# Mutating a helical minibinder against a phasin domain

A helical methionine, touched by several binder side chains at once, was the landmark of this site on a phasin domain-containing protein from unclassified Gammaproteobacteria. The starting binder had 86 residues, in two helices joined by a loop.

Target: MANDITKQWDEISKTAIESMKELGSINTTVIEKLTEQQLAVLNTCMQASQKELDLAASEKNIRDPQSLLAAQAELVAEYNSRLMNIVQSTGGILMNCNNEITDWADKGISVAQKSATKASPITIKKTAKKKTKKK

Starting binder: SPFGSLLHFLFRFFHRIMFNQIFKFLEIVLKFLKNLRKIFKIGIKILKILGDEELEEEFEEQEEEMEEMEEELEEEMEELEEAMAA

Predicted complex (target, then binder):
Amino acid sequence: MANDITKQWDEISKTAIESMKELGSINTTVIEKLTEQQLAVLNTCMQASQKELDLAASEKNIRDPQSLLAAQAELVAEYNSRLMNIVQSTGGILMNCNNEITDWADKGISVAQKSATKASPITIKKTAKKKTKKK
Amino acid sequence: SPFGSLLHFLFRFFHRIMFNQIFKFLEIVLKFLKNLRKIFKIGIKILKILGDEELEEEFEEQEEEMEEMEEELEEEMEELEEAMAA
Repeated sequence: MANDITKQWDEISKTAIESMKELGSINTTVIEKLTEQQLAVLNTCMQASQKELDLAASEKNIRDPQSLLAAQAELVAEYNSRLMNIVQSTGGILMNCNNEITDWADKGISVAQKSATKASPITIKKTAKKKTKKK
Repeated sequence: SPFGSLLHFLFRFFHRIMFNQIFKFLEIVLKFLKNLRKIFKIGIKILKILGDEELEEEFEEQEEEMEEMEEELEEEMEELEEAMAA
């Protein structure tokens, strides 16, 4: 009688700890990916800055504004596109992480419901199927 | 000098375009980190109840890393706002 309650608590605690380890793993993965994107932004900015300096050093005749506009437009197109791709990739990383956290939370709720049913073996309760709208 | 004015205008215009993209990146990451850190603070409280000191310490370290990253991103956003105002 009392021995079974202690064993049930141990099982619930171990399951909860394993679930928290999973959350920690999700976080470690997303932080690593975000750090990679941060480095990609930094590298893109450094390369763009170097190209701007190279352009300034190579332009001897500033009286040719059409040549200057063409060079600047090429720089803008290349590096803006790279930065926009990084922003889009980051959005995908965050969306995937939100999905993983949602799945983790749903799994945790399912496990908690099973444990509550198991801990009350005499009580037969139907969990009413309800759609809960959350904000 | 008309050419000096044109070069200055082009330089500011291209820098502003690039700064806007960097600002978007910083905003979405910062908002995400703030929300995720709230979840981890709750997790730390749960781990204290469960008595797993090793995992609690790991969560505290991860929460601190996210806080440091948030502070870094906030400083970068402040620097960008100053650069865009100049």

All structures here were modelled, and every binding outcome is a prediction drawn from those models, not a measurement. Each variant was compared with its parent, the best design up to that point.

## L47M and M66L

Predicted affinity fell sharply with L47M and M66L. In the parent, binder L47 on helix 1 lay against target M20, and binder M66 on helix 2 against target N27. Both swaps stayed hydrophobic, but the variant could not be placed reliably, leaving the cause unclear.

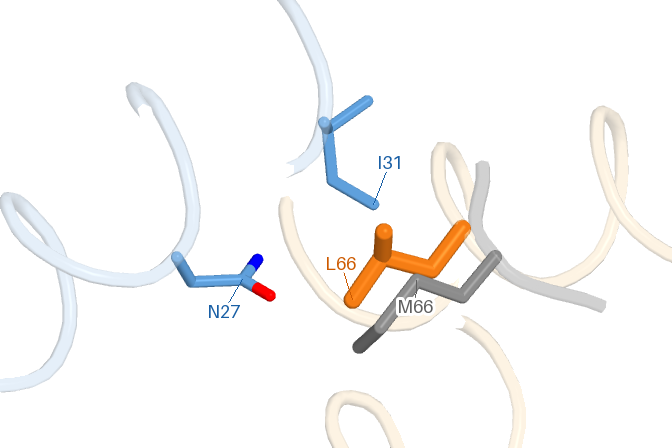
M66L overlaid on the parent's pose near target N27 and I31, with the old side chain gray, the new one orange and the target blue. Dashes in these pictures mark polar contacts in a single prediction; the text goes by what most predictions agree on, which may be fewer bonds.

## D52Y and E76N

With D52Y and E76N, the modelled interface deteriorated. The binder's loop residue D52 had rested on target I17, while its E76 grazed target Q38. Two negative charges went and the loop gained a bulky ring, but no trustworthy pose showed which mattered.

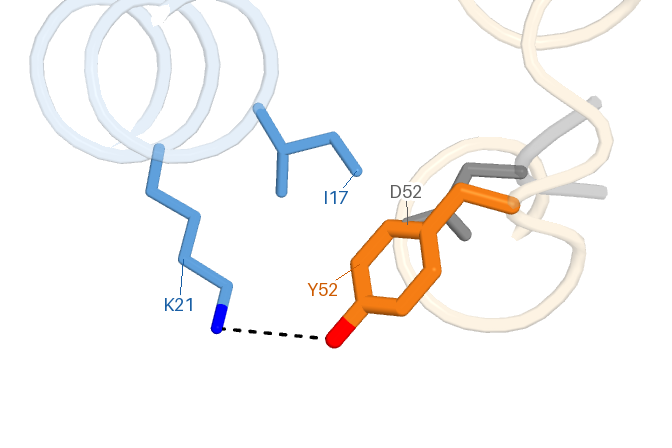
D52Y beside target I17 and K21.

## F32Y and M66V

F32Y with M66V brought a large fall in predicted affinity. Binder F32 had sat among target V30, L34, L94 and C97, a nonpolar patch that may not suit a hydroxyl. Valine at binder position 66 is also a weaker helix former. The pose was uncertain, so both explanations are guesses.

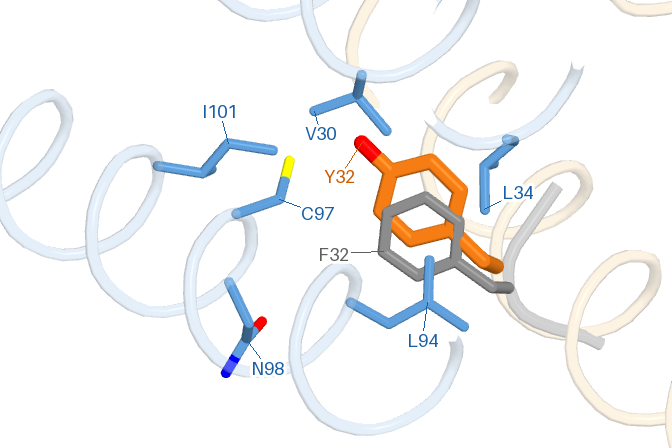
F32Y among target V30, L34, L94, C97, N98 and I101.

## G43E and F59M

After G43E and F59M, the modelled interface deteriorated badly and the pose became unreliable. Binder G43 had skimmed target M20, and binder F59 had covered target M20, L23 and G24. A charge near the methionine or the loss of the ring could each have been costly.

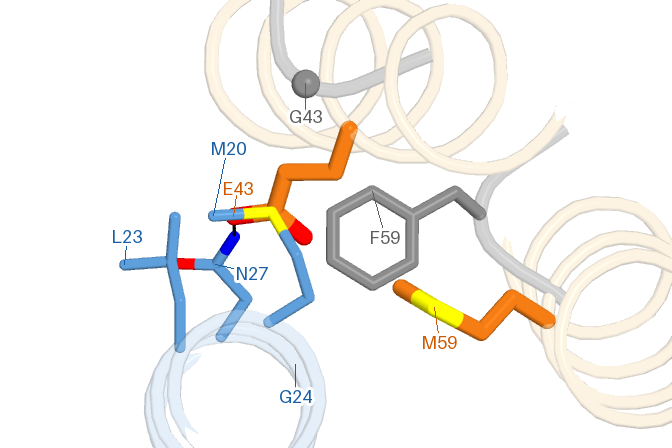
F59M and G43E around target M20, L23, G24 and N27.

## I46K and L55I

Combining I46K and L55I lowered predicted affinity greatly. Binder I46 had touched target M20, and binder L55 target K21. Lysine may have been a poor neighbor for methionine, though no dependable pose supported that.

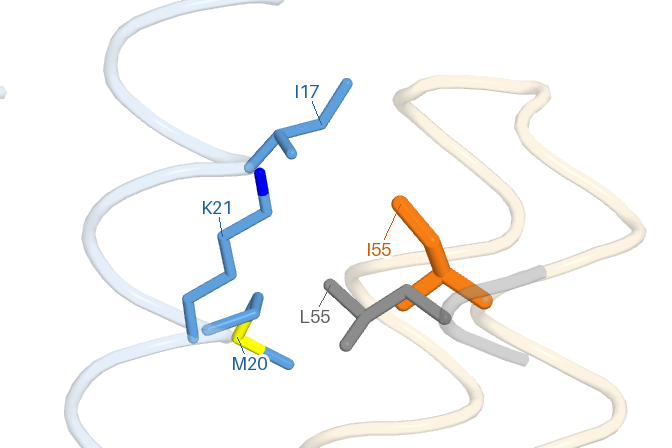
L55I laid onto the parent's pose, with target I17, M20 and K21.

## V29I and L55F

Under V29I and L55F, predicted affinity fell. The larger side chains kept their partners, binder I29 on target L34 and binder F55 on target K21. Elsewhere, binder I28 lost target L94, so the extra bulk may have nudged the helices without adding a partner.

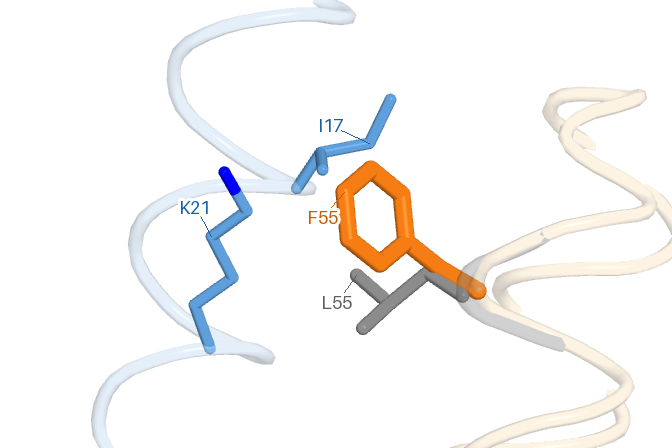
L55F near target I17 and K21, with the parent laid onto the new pose.

## I39V and L47R

The I39V and L47R variant suffered a steep fall in predicted affinity and had no credible pose. Binder I39 had only brushed target L23 and I101. Arginine replaced the binder leucine against target M20, plausibly a bad place for a charge, although it was not tested alone.

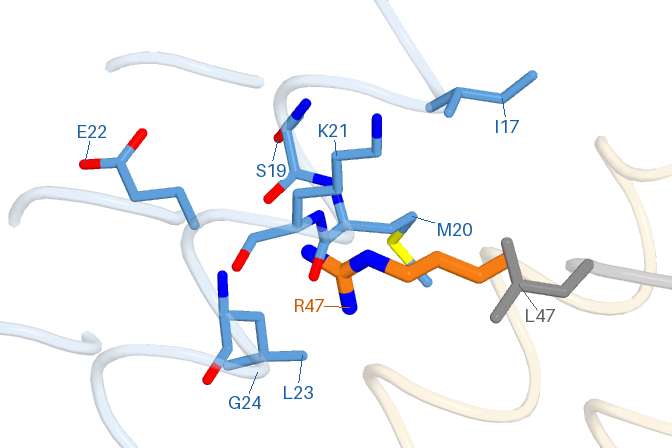
L47R overlaid on the parent's pose, with target I17 and S19 through G24.

## F25I and M66E

With F25I and M66E, the modelled interface improved. Binder F25 had contacted target Q37, Q38, V41 and T90, whereas isoleucine settled on target I86 and V87, a more uniformly hydrophobic surface. Binder E66 kept the packing on target N27 and added a hydrogen bond, something a carboxylate readily accepts from an amide.

Further along, binder L7 gained target A56 and binder L10 gained target Q72, while binder F14 lost Q72 and binder Q21 lost target M84. Neither mutation could be credited alone, and both were carried forward.

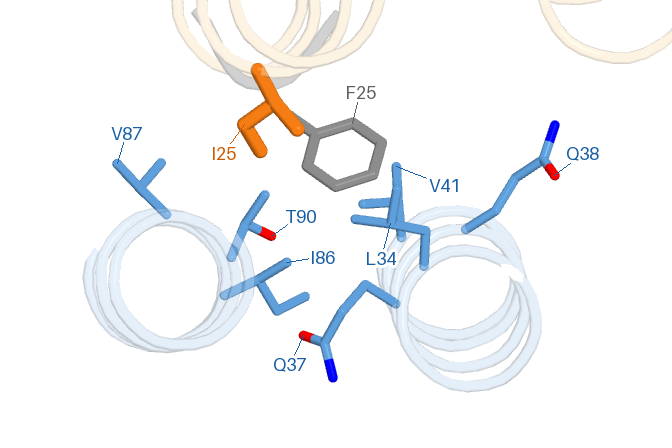
F25I with target L34, Q37, Q38, V41, I86, V87 and T90.

## F11Y and L36V

F11Y plus L36V sent predicted affinity far down. Binder F11 had leaned on target E52, and binder L36 lightly met target N27, V30 and I101. These modest contacts did not explain the result, and the variant's placement was uncertain.

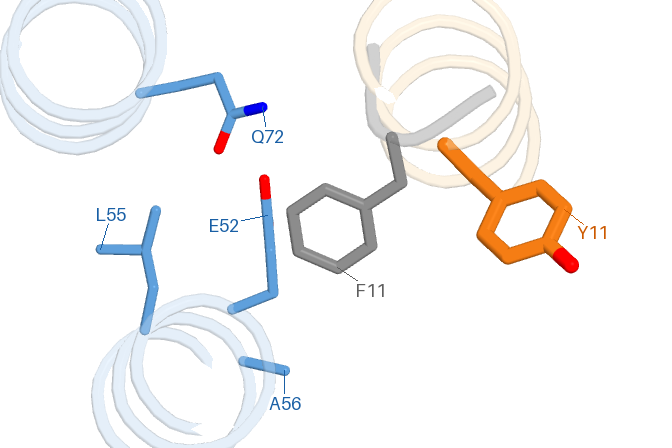
F11Y near target E52, L55, A56 and Q72.

## F3Y and E66L

Predicted affinity held about level with F3Y and E66L. Binder F3 had just reached target L68; tyrosine packed against target N61, I62 and L68 and hydrogen-bonded to the backbone of target A56. Binder L66 gave up the hydrogen bond to target N27 and rested on target I31. Gain and loss may have cancelled, and the parent stayed.

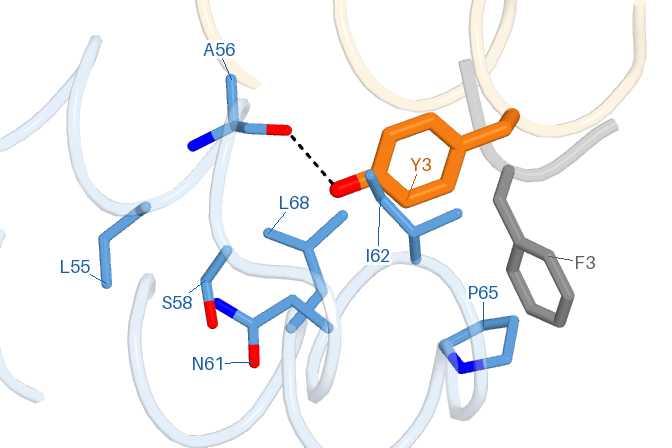
F3Y with target L55, A56, S58, N61, I62, P65 and L68.

## L7H and Q21R

L7H and Q21R raised predicted affinity. Binder position 7 moved from target A56 to target L55 and hydrogen-bonded to target Q72, which leucine's side chain cannot do. Binder R21 kept glutamine's hydrogen bond to target N80 but packed on target M84 instead of L83.

Binder I25 also picked up target T90, while binder L10 lost its backbone hydrogen bond to Q72. Side chains that can both pack and hydrogen-bond seemed to suit this mixed surface, and the pair joined the parent.

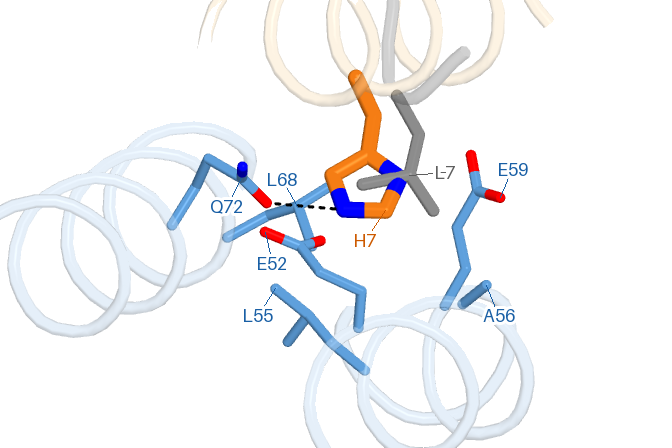
L7H with target E52, L55, A56, E59, L68 and Q72.

## E66Y and M69L

The modelled interface deteriorated severely with E66Y and M69L. Binder E66 had hydrogen-bonded to target N27, and binder M69 had lain on target L34. Leucine at 66 had been tolerated alongside F3Y, so tyrosine's bulk or the shorter reach at 69 seemed likelier causes than the lost bond. No reliable pose settled it.

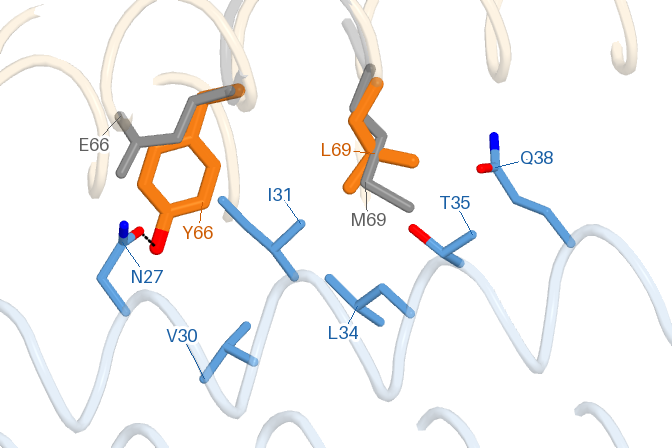
E66Y and M69L along target N27, V30, I31, L34, T35 and Q38.

## F40L and F59Y

Predicted affinity rose with F40L and F59Y. Binder L40 kept phenylalanine's contact with target N27 but not target L23. Binder Y59 also let go of L23, while staying on target M20 and G24 and hydrogen-bonding to their backbone. Glycine leaves the backbone accessible, which probably suited a flat ring with a hydroxyl.

Binder L55 gained M20, and binder E66 shifted its packing from N27 to target I31. Both mutations were kept, their separate contributions unknown.

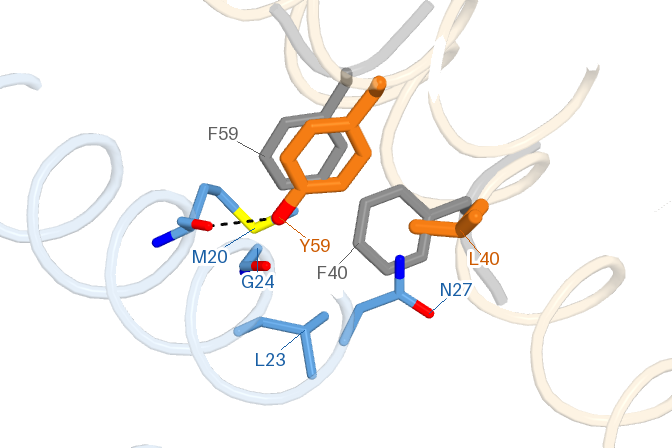
F59Y and F40L against target M20, L23, G24 and N27.

## H15F and K48E

H15F with K48E left predicted affinity essentially unchanged. Neither binder position had a steady target contact in the parent; F15 now met target E52, while E48 still had none. Gains such as binder M18 on target A48 came with losses, including binder H7 on target Q72. The parent was retained.

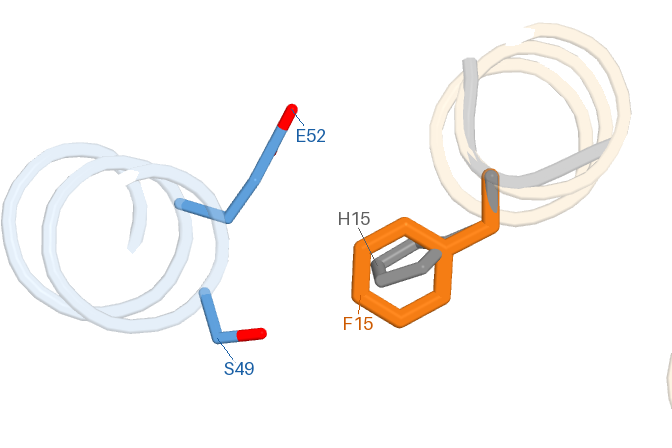
H15F near target S49 and E52, with the parent laid onto the new pose.

## H15F and I49A

Pairing H15F with I49A made predicted affinity fall a long way. Binder F15 only grazed target C45, and binder position 49 had no steady target contact before or after. Since H15F had been tolerated with K48E, suspicion fell on I49A. The contacts did not explain it, but isoleucine may have supported the binder's own fold.

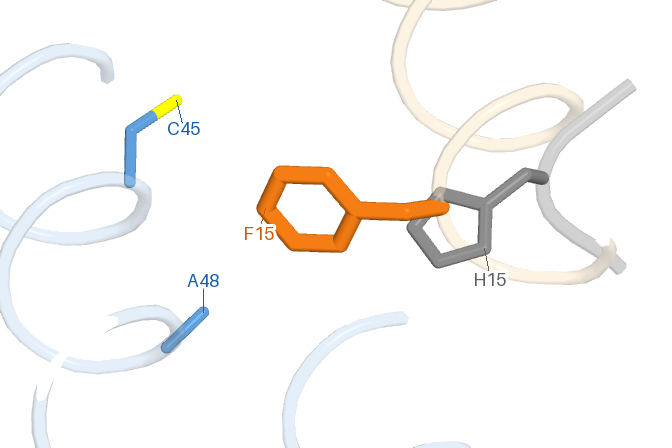
H15F beside target C45 and A48.

## L36Y and L55W

With L36Y and L55W, the modelled interface deteriorated greatly. Binder Y36 replaced light contacts with packing on target N27 and I101 and hydrogen bonds to the backbone of target L23 and N27. However, binder W55 kept only target K21, losing M20. Binder H7, I25 and M69 also lost target Q72, T90 and L34 respectively, suggesting that the large rings shifted the whole binder.

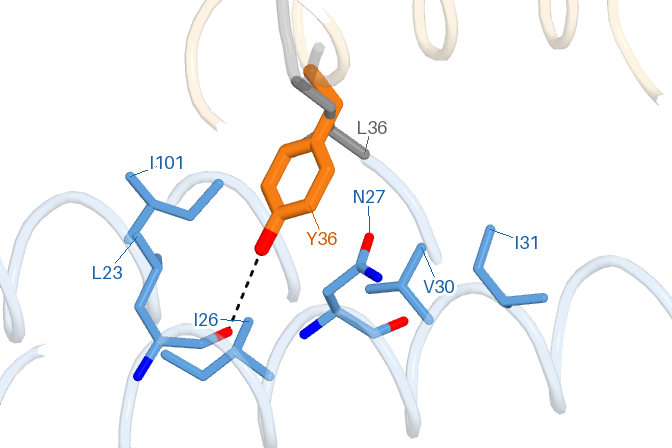
L36Y among target L23, I26, N27, V30, I31 and I101.

## L50D and E72R

A large fall in predicted affinity followed L50D and E72R. Binder L50 had covered target S13, A16 and I17, while binder E72 hardly reached target Q38. Aspartate on that mostly nonpolar patch was the likelier problem, though the pose was too uncertain to tell.

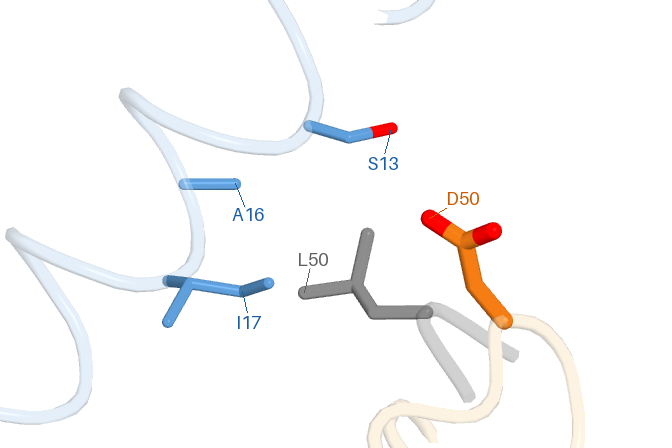
L50D overlaid on the parent's pose, with target S13, A16 and I17.

## V29P and L33V

V29P and L33V cut predicted affinity heavily, leaving no convincing pose. Binder V29 had lightly touched target L34, T90 and L94, and binder L33 target I31 and L34. Proline lacks the backbone NH that a helix needs, so it may have distorted helix 1.

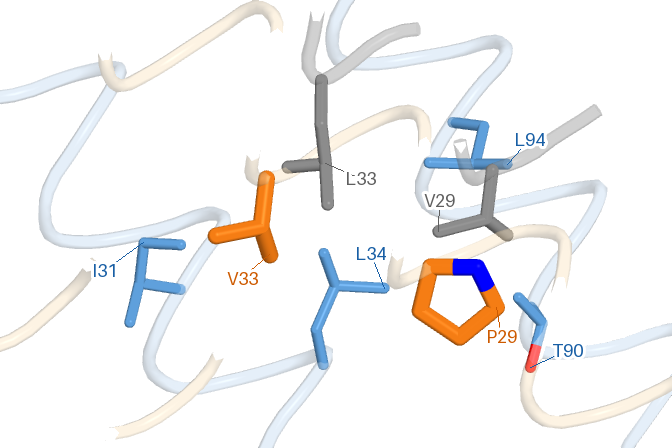
V29P and L33V near target I31, L34, T90 and L94.

## What this target wants from a binder

The best design carried L7H, Q21R, F25I, F40L, F59Y and M66E. Its predicted affinity was far above that of the start, and its interface was modelled with confidence.

Final binder: SPFGSLHHFLFRFFHRIMFNRIFKILEIVLKFLKNLRKILKIGIKILKILGDEELEEEYEEQEEEEEEMEEELEEEMEELEEAMAA

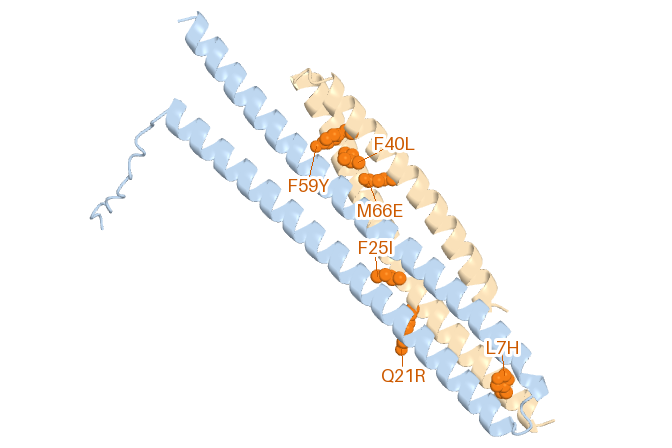
The final complex, with the target pale blue, the binder pale orange and the mutated side chains as orange spheres.

The predictions favored hydrophobic cover around target M20 from binder L47 and L55, with binder L50 on target S13, A16 and I17. Along helix 1, they favored binder F32 on target V30, L94 and C97, and I25 on target V87 and T90. The unmutated binder F14 and M18 covered target V76 and L83.

Polar groups were favored where they had partners: binder Y59 at the backbone of target M20 and G24, binder Q62 and E66 at target N27, and binder E76 at target Q38. Binder H7 and R21 packed on target L69 and Q72 and on target M84 respectively, although their earlier hydrogen bonds were absent from the final model.

Mutations came in pairs, so the warnings are inferences. The predictions argued against charges at binder positions 43, 46, 47 and 50, large rings at 55, trimming I49, and proline within helix 1. A new hydrogen bond did not by itself raise predicted affinity, so check what the rest of the interface gives up for it.